Target sequence: MKIQLDRKLTTCPKTLLCTIRNIPFEVGKIRLLLYSDRGLLLGDISPECVKLSSAEIRCKLRERACAMLQDDEATDAPRSSRDCALELLQAAQEEVRFPTPLDWWFKKFEIFSEESQEVESTRTGLSAYYVLERSRLQKMLDDDRG

Starting binder sequence: NLVVSEKQAKKMEEFLEDMIDDAAIIFGDKKLAKYLEEELEKFKKAPPKDKLKFFLKIVRDVKYYLAQ

Backbone model:
């Protein structure tokens, strides 16, 4: 599993359900998305989940998936809900890769740079400087992957 | 030497406030959070002609800190 950082779009709901904690949370400027190792999006998660261990996240996903399957037995739940629970069980066998503080910083600055370009009504040295600094940060992240 | 508008300066403040919260709550890094709080107060008092250079220095310093 991987926790990926993404930009909140204006069409994103203000409140989402955390896939791991099964509680509602308010979405900030960054979305946290949980992916399986196969690249399947499992859902949104609350920022507090980055403080959990990989084992704790896996345990909570198993608990949620089991609860979802029990609800299917008690109701005529759609097949997609059962398929989602089985995907969570399969993903819970995987270790979790967490974003680093540097990954988080890059995403926040990328969002700020994009928003700053939208606020500037004219092309200025500000916009060019933000683009250049974002590119330097991205190159540093790419070099670290090796 | 670009002069930062009030609207742009407010956006820079919001970014720094957001990073203070991330440092304290998400990273659990009280040292970084305190540094950013102190730098934000200095940024608020800086003349408009100096705000851009000041902000970008903070961004760069935090980047190098987190890269260690």
């Amino acid at each position: 599993m991987k926790i990926q950082l993404d930009r909140k779009l204006t069409t994103c709901p203000k409140t989402l359900l955390c896939t791991i904690r099964n509680i509602p949370f308010e979405v900030g400027k960054i979305r946290l998305l949980l992916y399986s190792d196969r690249g399947l999006l499992l859902g949104d998660i609350s920022p507090e989940c980055v403080k959990l261990s990989s084992a704790e996240i896996r345990c909570k996903l198993r608990e949620r998936a089991c609860a979802m399957l029990q609800d299917d037995e008690a109701t005529d739940a759609p097949r997609s809900s059962r398929d989602c629970a089985l995907e969570l069980l399969q993903a819970a066998q995987e270790e979790v890769r967490f974003p680093t503080p540097l990954d988080w910083w890059f995403k926040k600055f990328e969002i700020f740079s994009e928003e700053s370009q939208e606020v500037e009504s004219t092309r200025t040295g500000l916009s060019a400087y933000y683009v250049l600094e974002r590119s330097r940060l991205q190159k540093m992240l790419d070099d670290d992957r090796g | 030497n670009l002069v930062v508008s009030e609207k742009q300066a407010k956006k820079m403040e919001e970014f720094l406030e957001d990073m203070i919260d991330d440092a304290a709550i998400i990273f659990g890094d009280k040292k970084l959070a305190k540094y950013l709080e102190e730098e934000l107060e200095k940024f608020k008092k800086a003349p408009p002609k100096d705000k851009l250079k000041f902000f970008l220095k903070i961004v760069r310093d935090v980047k190098y800190y987190l890269a260690q």

The target is a cyanobacterial TubC N-terminal docking domain-containing protein, and the binder is a 68-residue helical miniprotein. The site is largely helical. Binder helix 1 runs along target W104, W105, K108, F109, F112, S116 and V119, while helix 3 extends the interface to L126, Y129, Y130, E133, L137 and M140. Residues numbered above 100 are the target's, and others are the binder's unless stated. All structures and binding effects here are computed predictions, not experimental measurements. Each trial is compared with the current lead, initially the starting design.

## Trial 1

With F15I and L56W, the binder is predicted to bind far worse. In the lead, F15 on helix 1 lies against target K108, F109 and F112, and L56 on helix 3 against Y129 and Y130. The variant has no reliable placement on the target. Isoleucine may underfill the first site or tryptophan crowd the second.

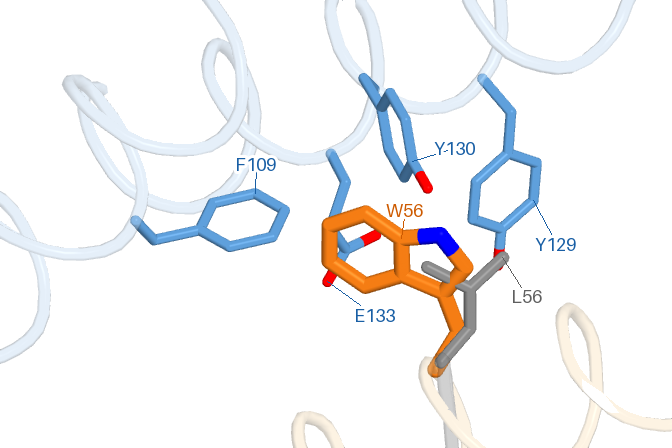
L56W, with the variant overlaid on the earlier pose, shows the old side chain in gray, the new in orange, and target F109, Y129, Y130 and E133 in blue. Dashes in these pictures mark polar contacts in a single prediction; some don't hold up in repeat predictions, and the text doesn't count them.

## Trial 2

Taking on K7S and L52E would leave modelled binding about the same, so the lead stands. Position 7 loses its contact with target V119, and glutamate at 52 only grazes L126, where leucine packed. Both original contacts appear dispensable in this design.

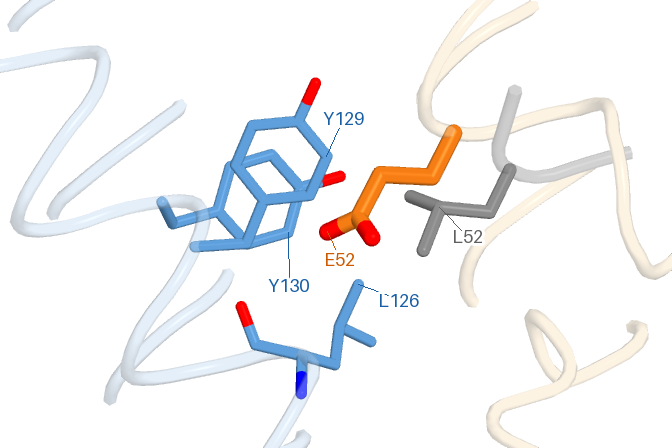
L52E is shown with target L126, Y129 and Y130.

## Trial 3

The F15I, D22N, I26L and L56A variant has much lower predicted affinity, and its bound position is uncertain. Asparagine cannot keep the salt bridge from D22 to target K108, and alanine offers less surface to the tyrosines beside position 56. The changes at 15 and at 26, which contacted target P47 and W104, further obscure the cause.

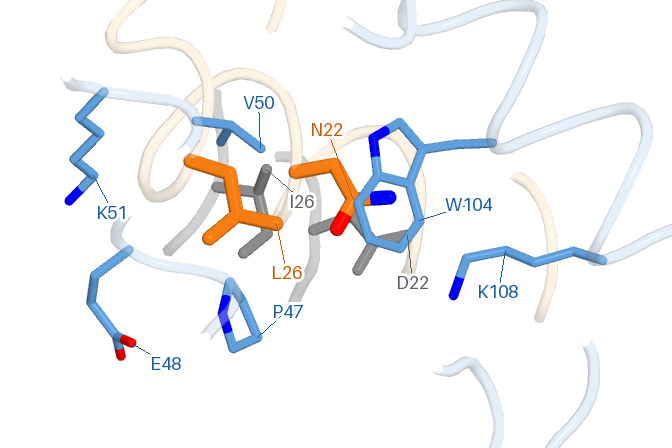
I26L and D22N are shown with target P47, E48, V50, K51, W104 and K108.

## Trial 4

Given M19R and D22Q, predicted binding drops sharply. In the lead, these helix 1 residues both engage target K108, with M19 also touching W105 and D22 touching W104. No dependable complex emerges, but adding a positive charge and removing a negative one beside a lysine is plausibly unfavorable.

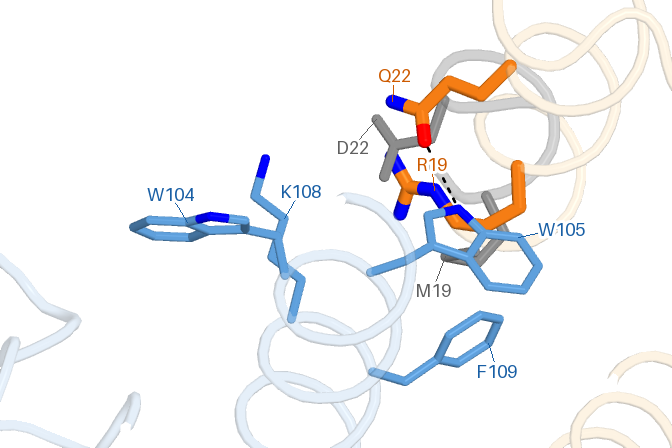
M19R and D22Q are shown with target W104, W105, K108 and F109.

## Trial 5

With K7T and F55P, the binder is expected to bind much worse. T7 scarcely reaches target V119. Position 55 trades F112 for Y130, and L66 loses L102 and W105, despite gains elsewhere. Since position 7 tolerated serine, the likelier cause is proline, which removes an aromatic ring and may distort helix 3.

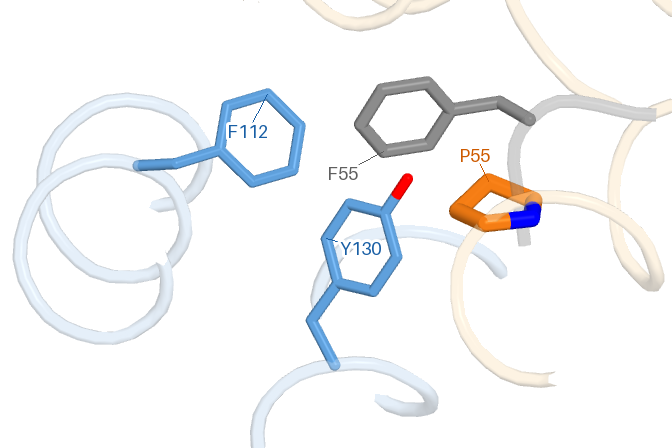
F55P is shown with target F112 and Y130.

## Trial 6

Adopting F15M, D18T, D22Y and F27V would bring a large predicted loss of binding. All lie on helix 1, and the variant does not dock convincingly. It gives up both aspartates beside target K108 and the rings that met F109 and F112 (F15) and P101 and W104 (F27). Their separate effects are unresolved.

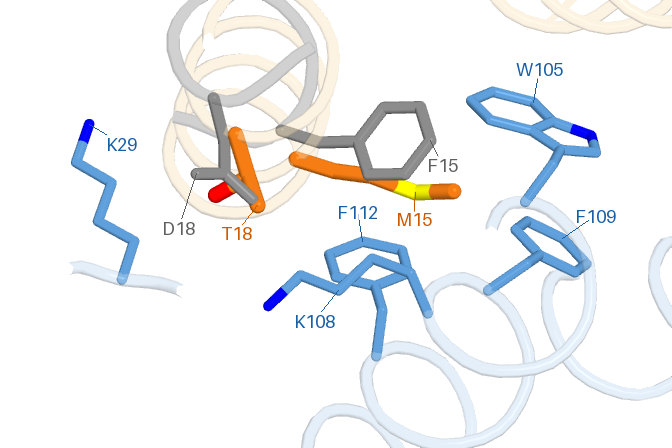
F15M and D18T are shown with target K29, W105, K108, F109 and F112.

## Trial 7

The Q8D, M12L, F55M and K63R variant strongly reduces modelled affinity. In the lead, Q8 hydrogen-bonds to target S116 and Y130, M12 and F55 meet F112, and K63 pairs with E133. The shorter aspartate may miss its partners, and packing around F112 may suffer, but there is no trustworthy pose to check.

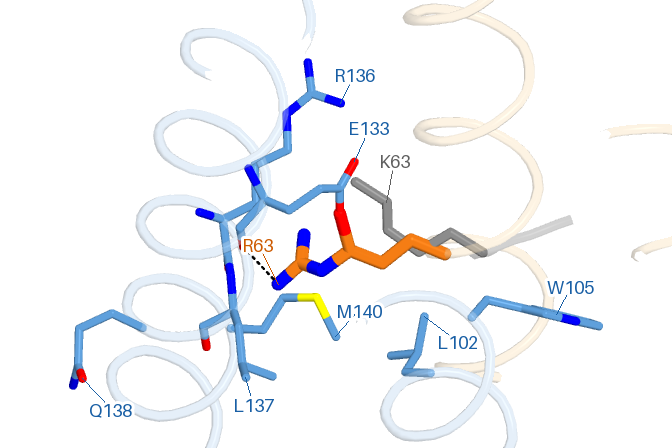
K63R is shown with target L102, W105, E133, R136, L137, Q138 and M140.

## Trial 8

Given L2F and A67I, computed binding stays about level, and neither is kept. In the N-terminal loop, F2 rests on target G125 and Y129, where leucine only brushed L126. At the end of helix 3, position 67 exchanges M140 for D144, a poor partner for a nonpolar side chain.

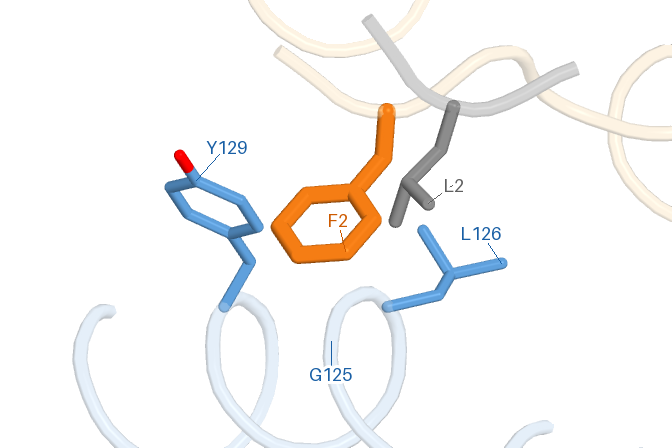
L2F is shown with target G125, L126 and Y129.

## Trial 9

With L2I and L56M, the binder is predicted to bind better, and the variant becomes the current lead. I2 packs against target G125 and L126, and Q8 also gains L126. M56 keeps Y129 and trades Y130 for F109 and E133. Closer nonpolar packing around L126 may help, although neither mutation is tested alone.

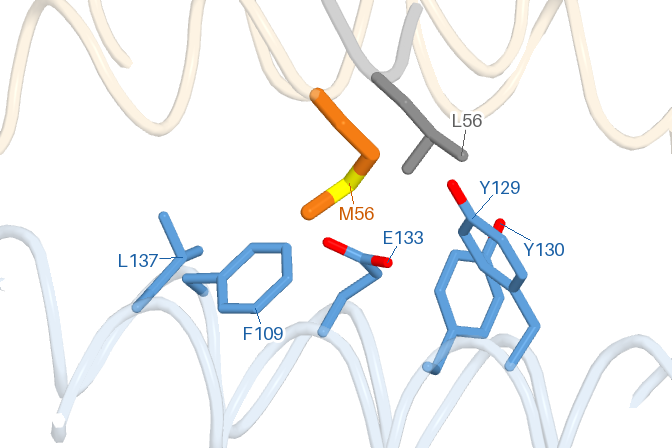
L56M is shown with target F109, Y129, Y130, E133 and L137.

## Trial 10

Adding K11M, F15M, I26L and K63M would improve predicted binding, and all are carried forward. K11 made only glancing contact, whereas M11 lies along target F112, E115, S116 and V119. M15 keeps the partners of phenylalanine, and L26 adds target V50 to W104. M63 gives up W105 but keeps L137 and gains L102, F106 and M140.

Methionine has roughly the reach of lysine without the charge, which probably suits these largely nonpolar surfaces. F15M and I26L also appeared in earlier losses, so neither is harmful in every context.

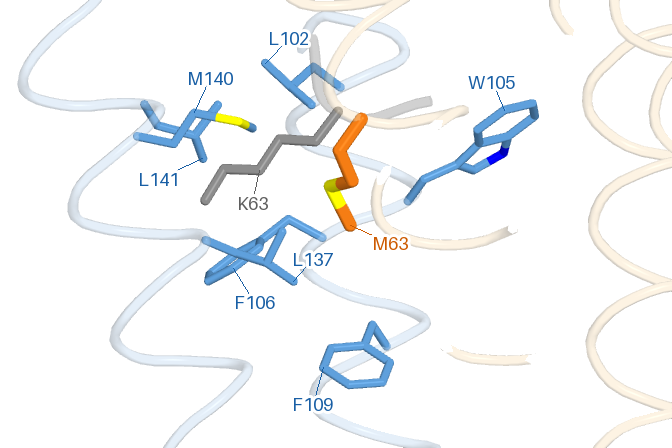
K63M is shown with target L102, W105, F106, F109, L137, M140 and L141.

## Trial 11

The D18T, D22F, F27Q and L66A variant has far lower computed affinity and no well-defined binding mode. It removes the D22 salt bridge to target K108, makes position 27 polar beside P101 and W104, and shortens L66, which covered P101, L102 and W105. Any of these could weaken this end of the site.

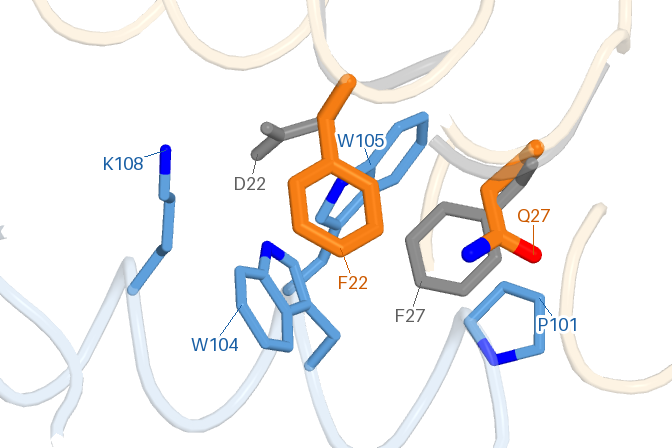
D22F and F27Q, overlaid on the earlier pose, are shown with target P101, W104, W105 and K108.

## Trial 12

Given L36I and V62P, predicted binding holds roughly steady, and the lead is unchanged. Both positions, on helices 2 and 3 respectively, still touch target W105, while the D22 hydrogen bond moves from W104 to W105. The contacts do not explain why a helical proline is tolerated here.

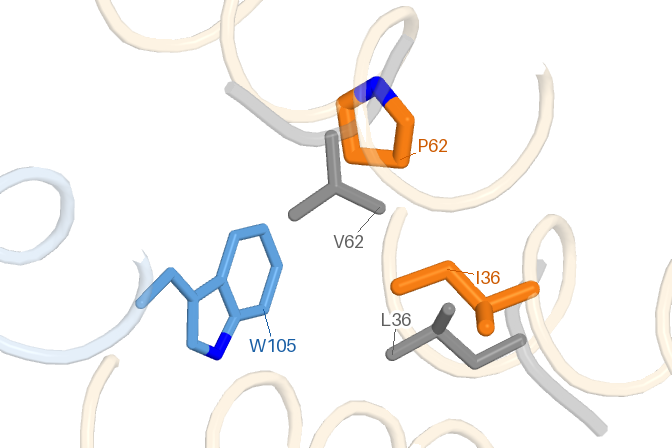
V62P and L36I are shown with target W105.

## Trial 13

With M56L and V62A, the binder is expected to bind better, and this becomes the current lead. The restored leucine meets the same target residues as methionine: F109, Y129, Y130 and E133. A62 still touches W105, D22 shifts its hydrogen bond there, and K53 gains Y129.

Alanine favors helices and may leave W105 more room. However, the same hydrogen bond shift brought no gain in trial 12, and the contacts do not single out either mutation.

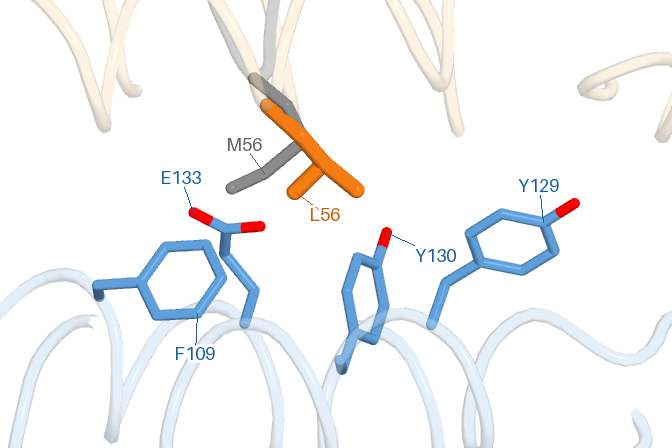
M56L is shown with target F109, Y129, Y130 and E133.

## Trial 14

Taking on V4I, Q8Y, M11F and F55W would lower modelled binding. Y8 packs near target S116 but loses the hydrogen bonds glutamine made there. F11 no longer reaches V119, I4 makes no lasting contact, and I2 loses G125 and Y129. Although W55 adds F109, the larger rings appear not to compensate for these losses.

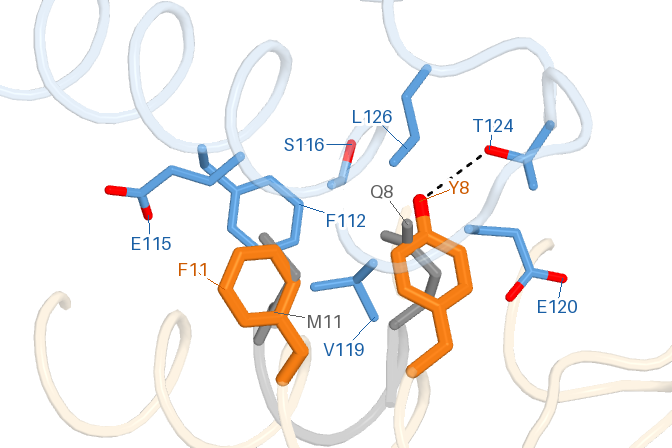
Q8Y and M11F are shown with target F112, E115, S116, V119, E120, T124 and L126.

## Trial 15

The K7E and M19E variant is about neutral for predicted affinity and is not kept. E19 retains target W105 and forms a salt bridge with K108, while E7 largely leaves V119. The new charge pair may be offset as D18 loses its packing on K108 and D22 moves from W105 to W104.

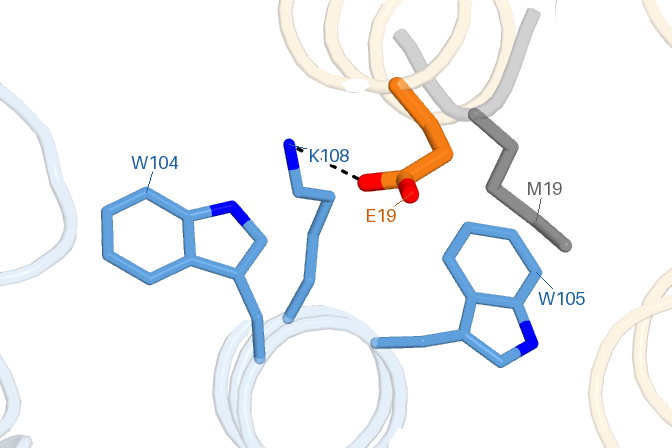
M19E is shown with target W104, W105 and K108.

## Trial 16

Given F27K and F55W, computed binding falls steeply. F27 covered target P101, W104 and W105, whereas lysine reaches only P101. W55 keeps F112, but neighboring L56 loses F109 and Y130. Lost aromatic packing at 27 is a likely cause, and the extra bulk at 55 may contribute.

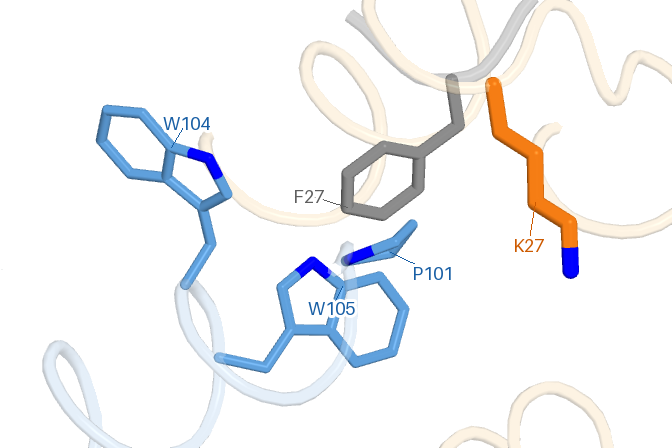
F27K is shown with target P101, W104 and W105.

## Trial 17

With D22G and L56M, the binder is predicted to bind worse. Glycine forfeits the hydrogen bond to target W105 and the salt bridge to K108, and it may loosen helix 1. M56 loses Y130. Because methionine at 56 was present in earlier leads, D22G is the stronger suspect.

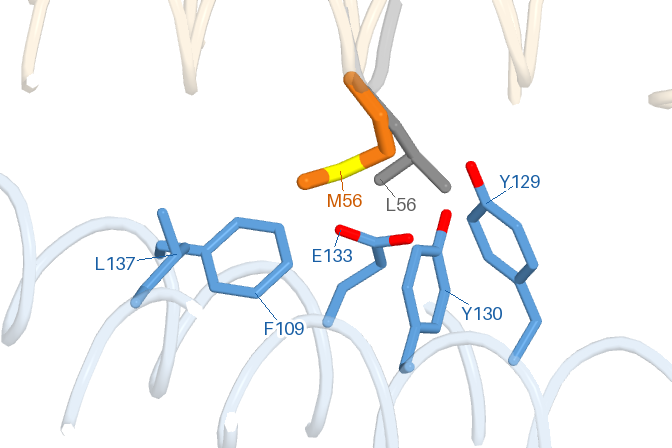
L56M is shown with target F109, Y129, Y130, E133 and L137.

## Final design and target preferences

The best design is that of trial 13, carrying L2I, K11M, F15M, I26L, V62A and K63M. Its interface is modelled with confidence, and it is predicted to bind far better than the start.

Final binder sequence: NIVVSEKQAKMMEEMLEDMIDDAAILFGDKKLAKYLEEELEKFKKAPPKDKLKFFLKIVRDAMYYLAQ

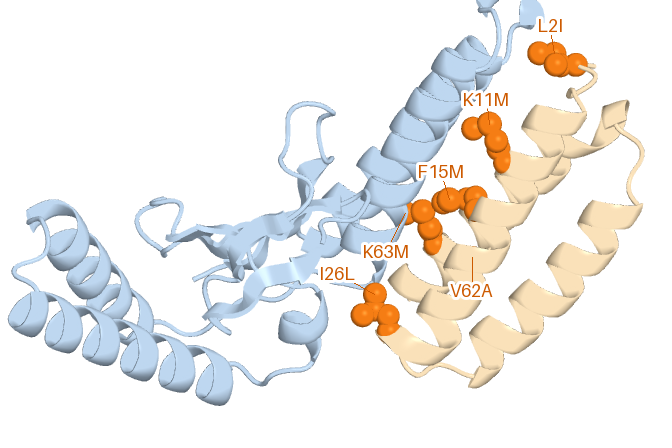
The final complex shows the target in pale blue, the binder in pale orange, and side chains that differ from the start as orange spheres.

The predictions favor broad nonpolar coverage, though every trial combines mutations and single-position preferences remain inferences. Methionines at binder 11 and 15, together with M12 and F55, suit the surface around target F112. M63 suits the patch formed by L102, F106, L137 and M140. L26, F27, a small residue at 62 and L66 cover the region around W104 and W105, while I2 and leucine or methionine at 56 meet the stretch from G125 to Y130.

The favored polar anchors are Q8, hydrogen-bonded to target S116, and an acidic D22 beside K108. Every variant that replaces Q8, D22, F27 or F55 is predicted to bind worse, so these are best retained. The predictions also argue against isoleucine at 15, positive charge at 19, and tryptophan or alanine at 56. Positions 7, 52 and 67 appear more permissive.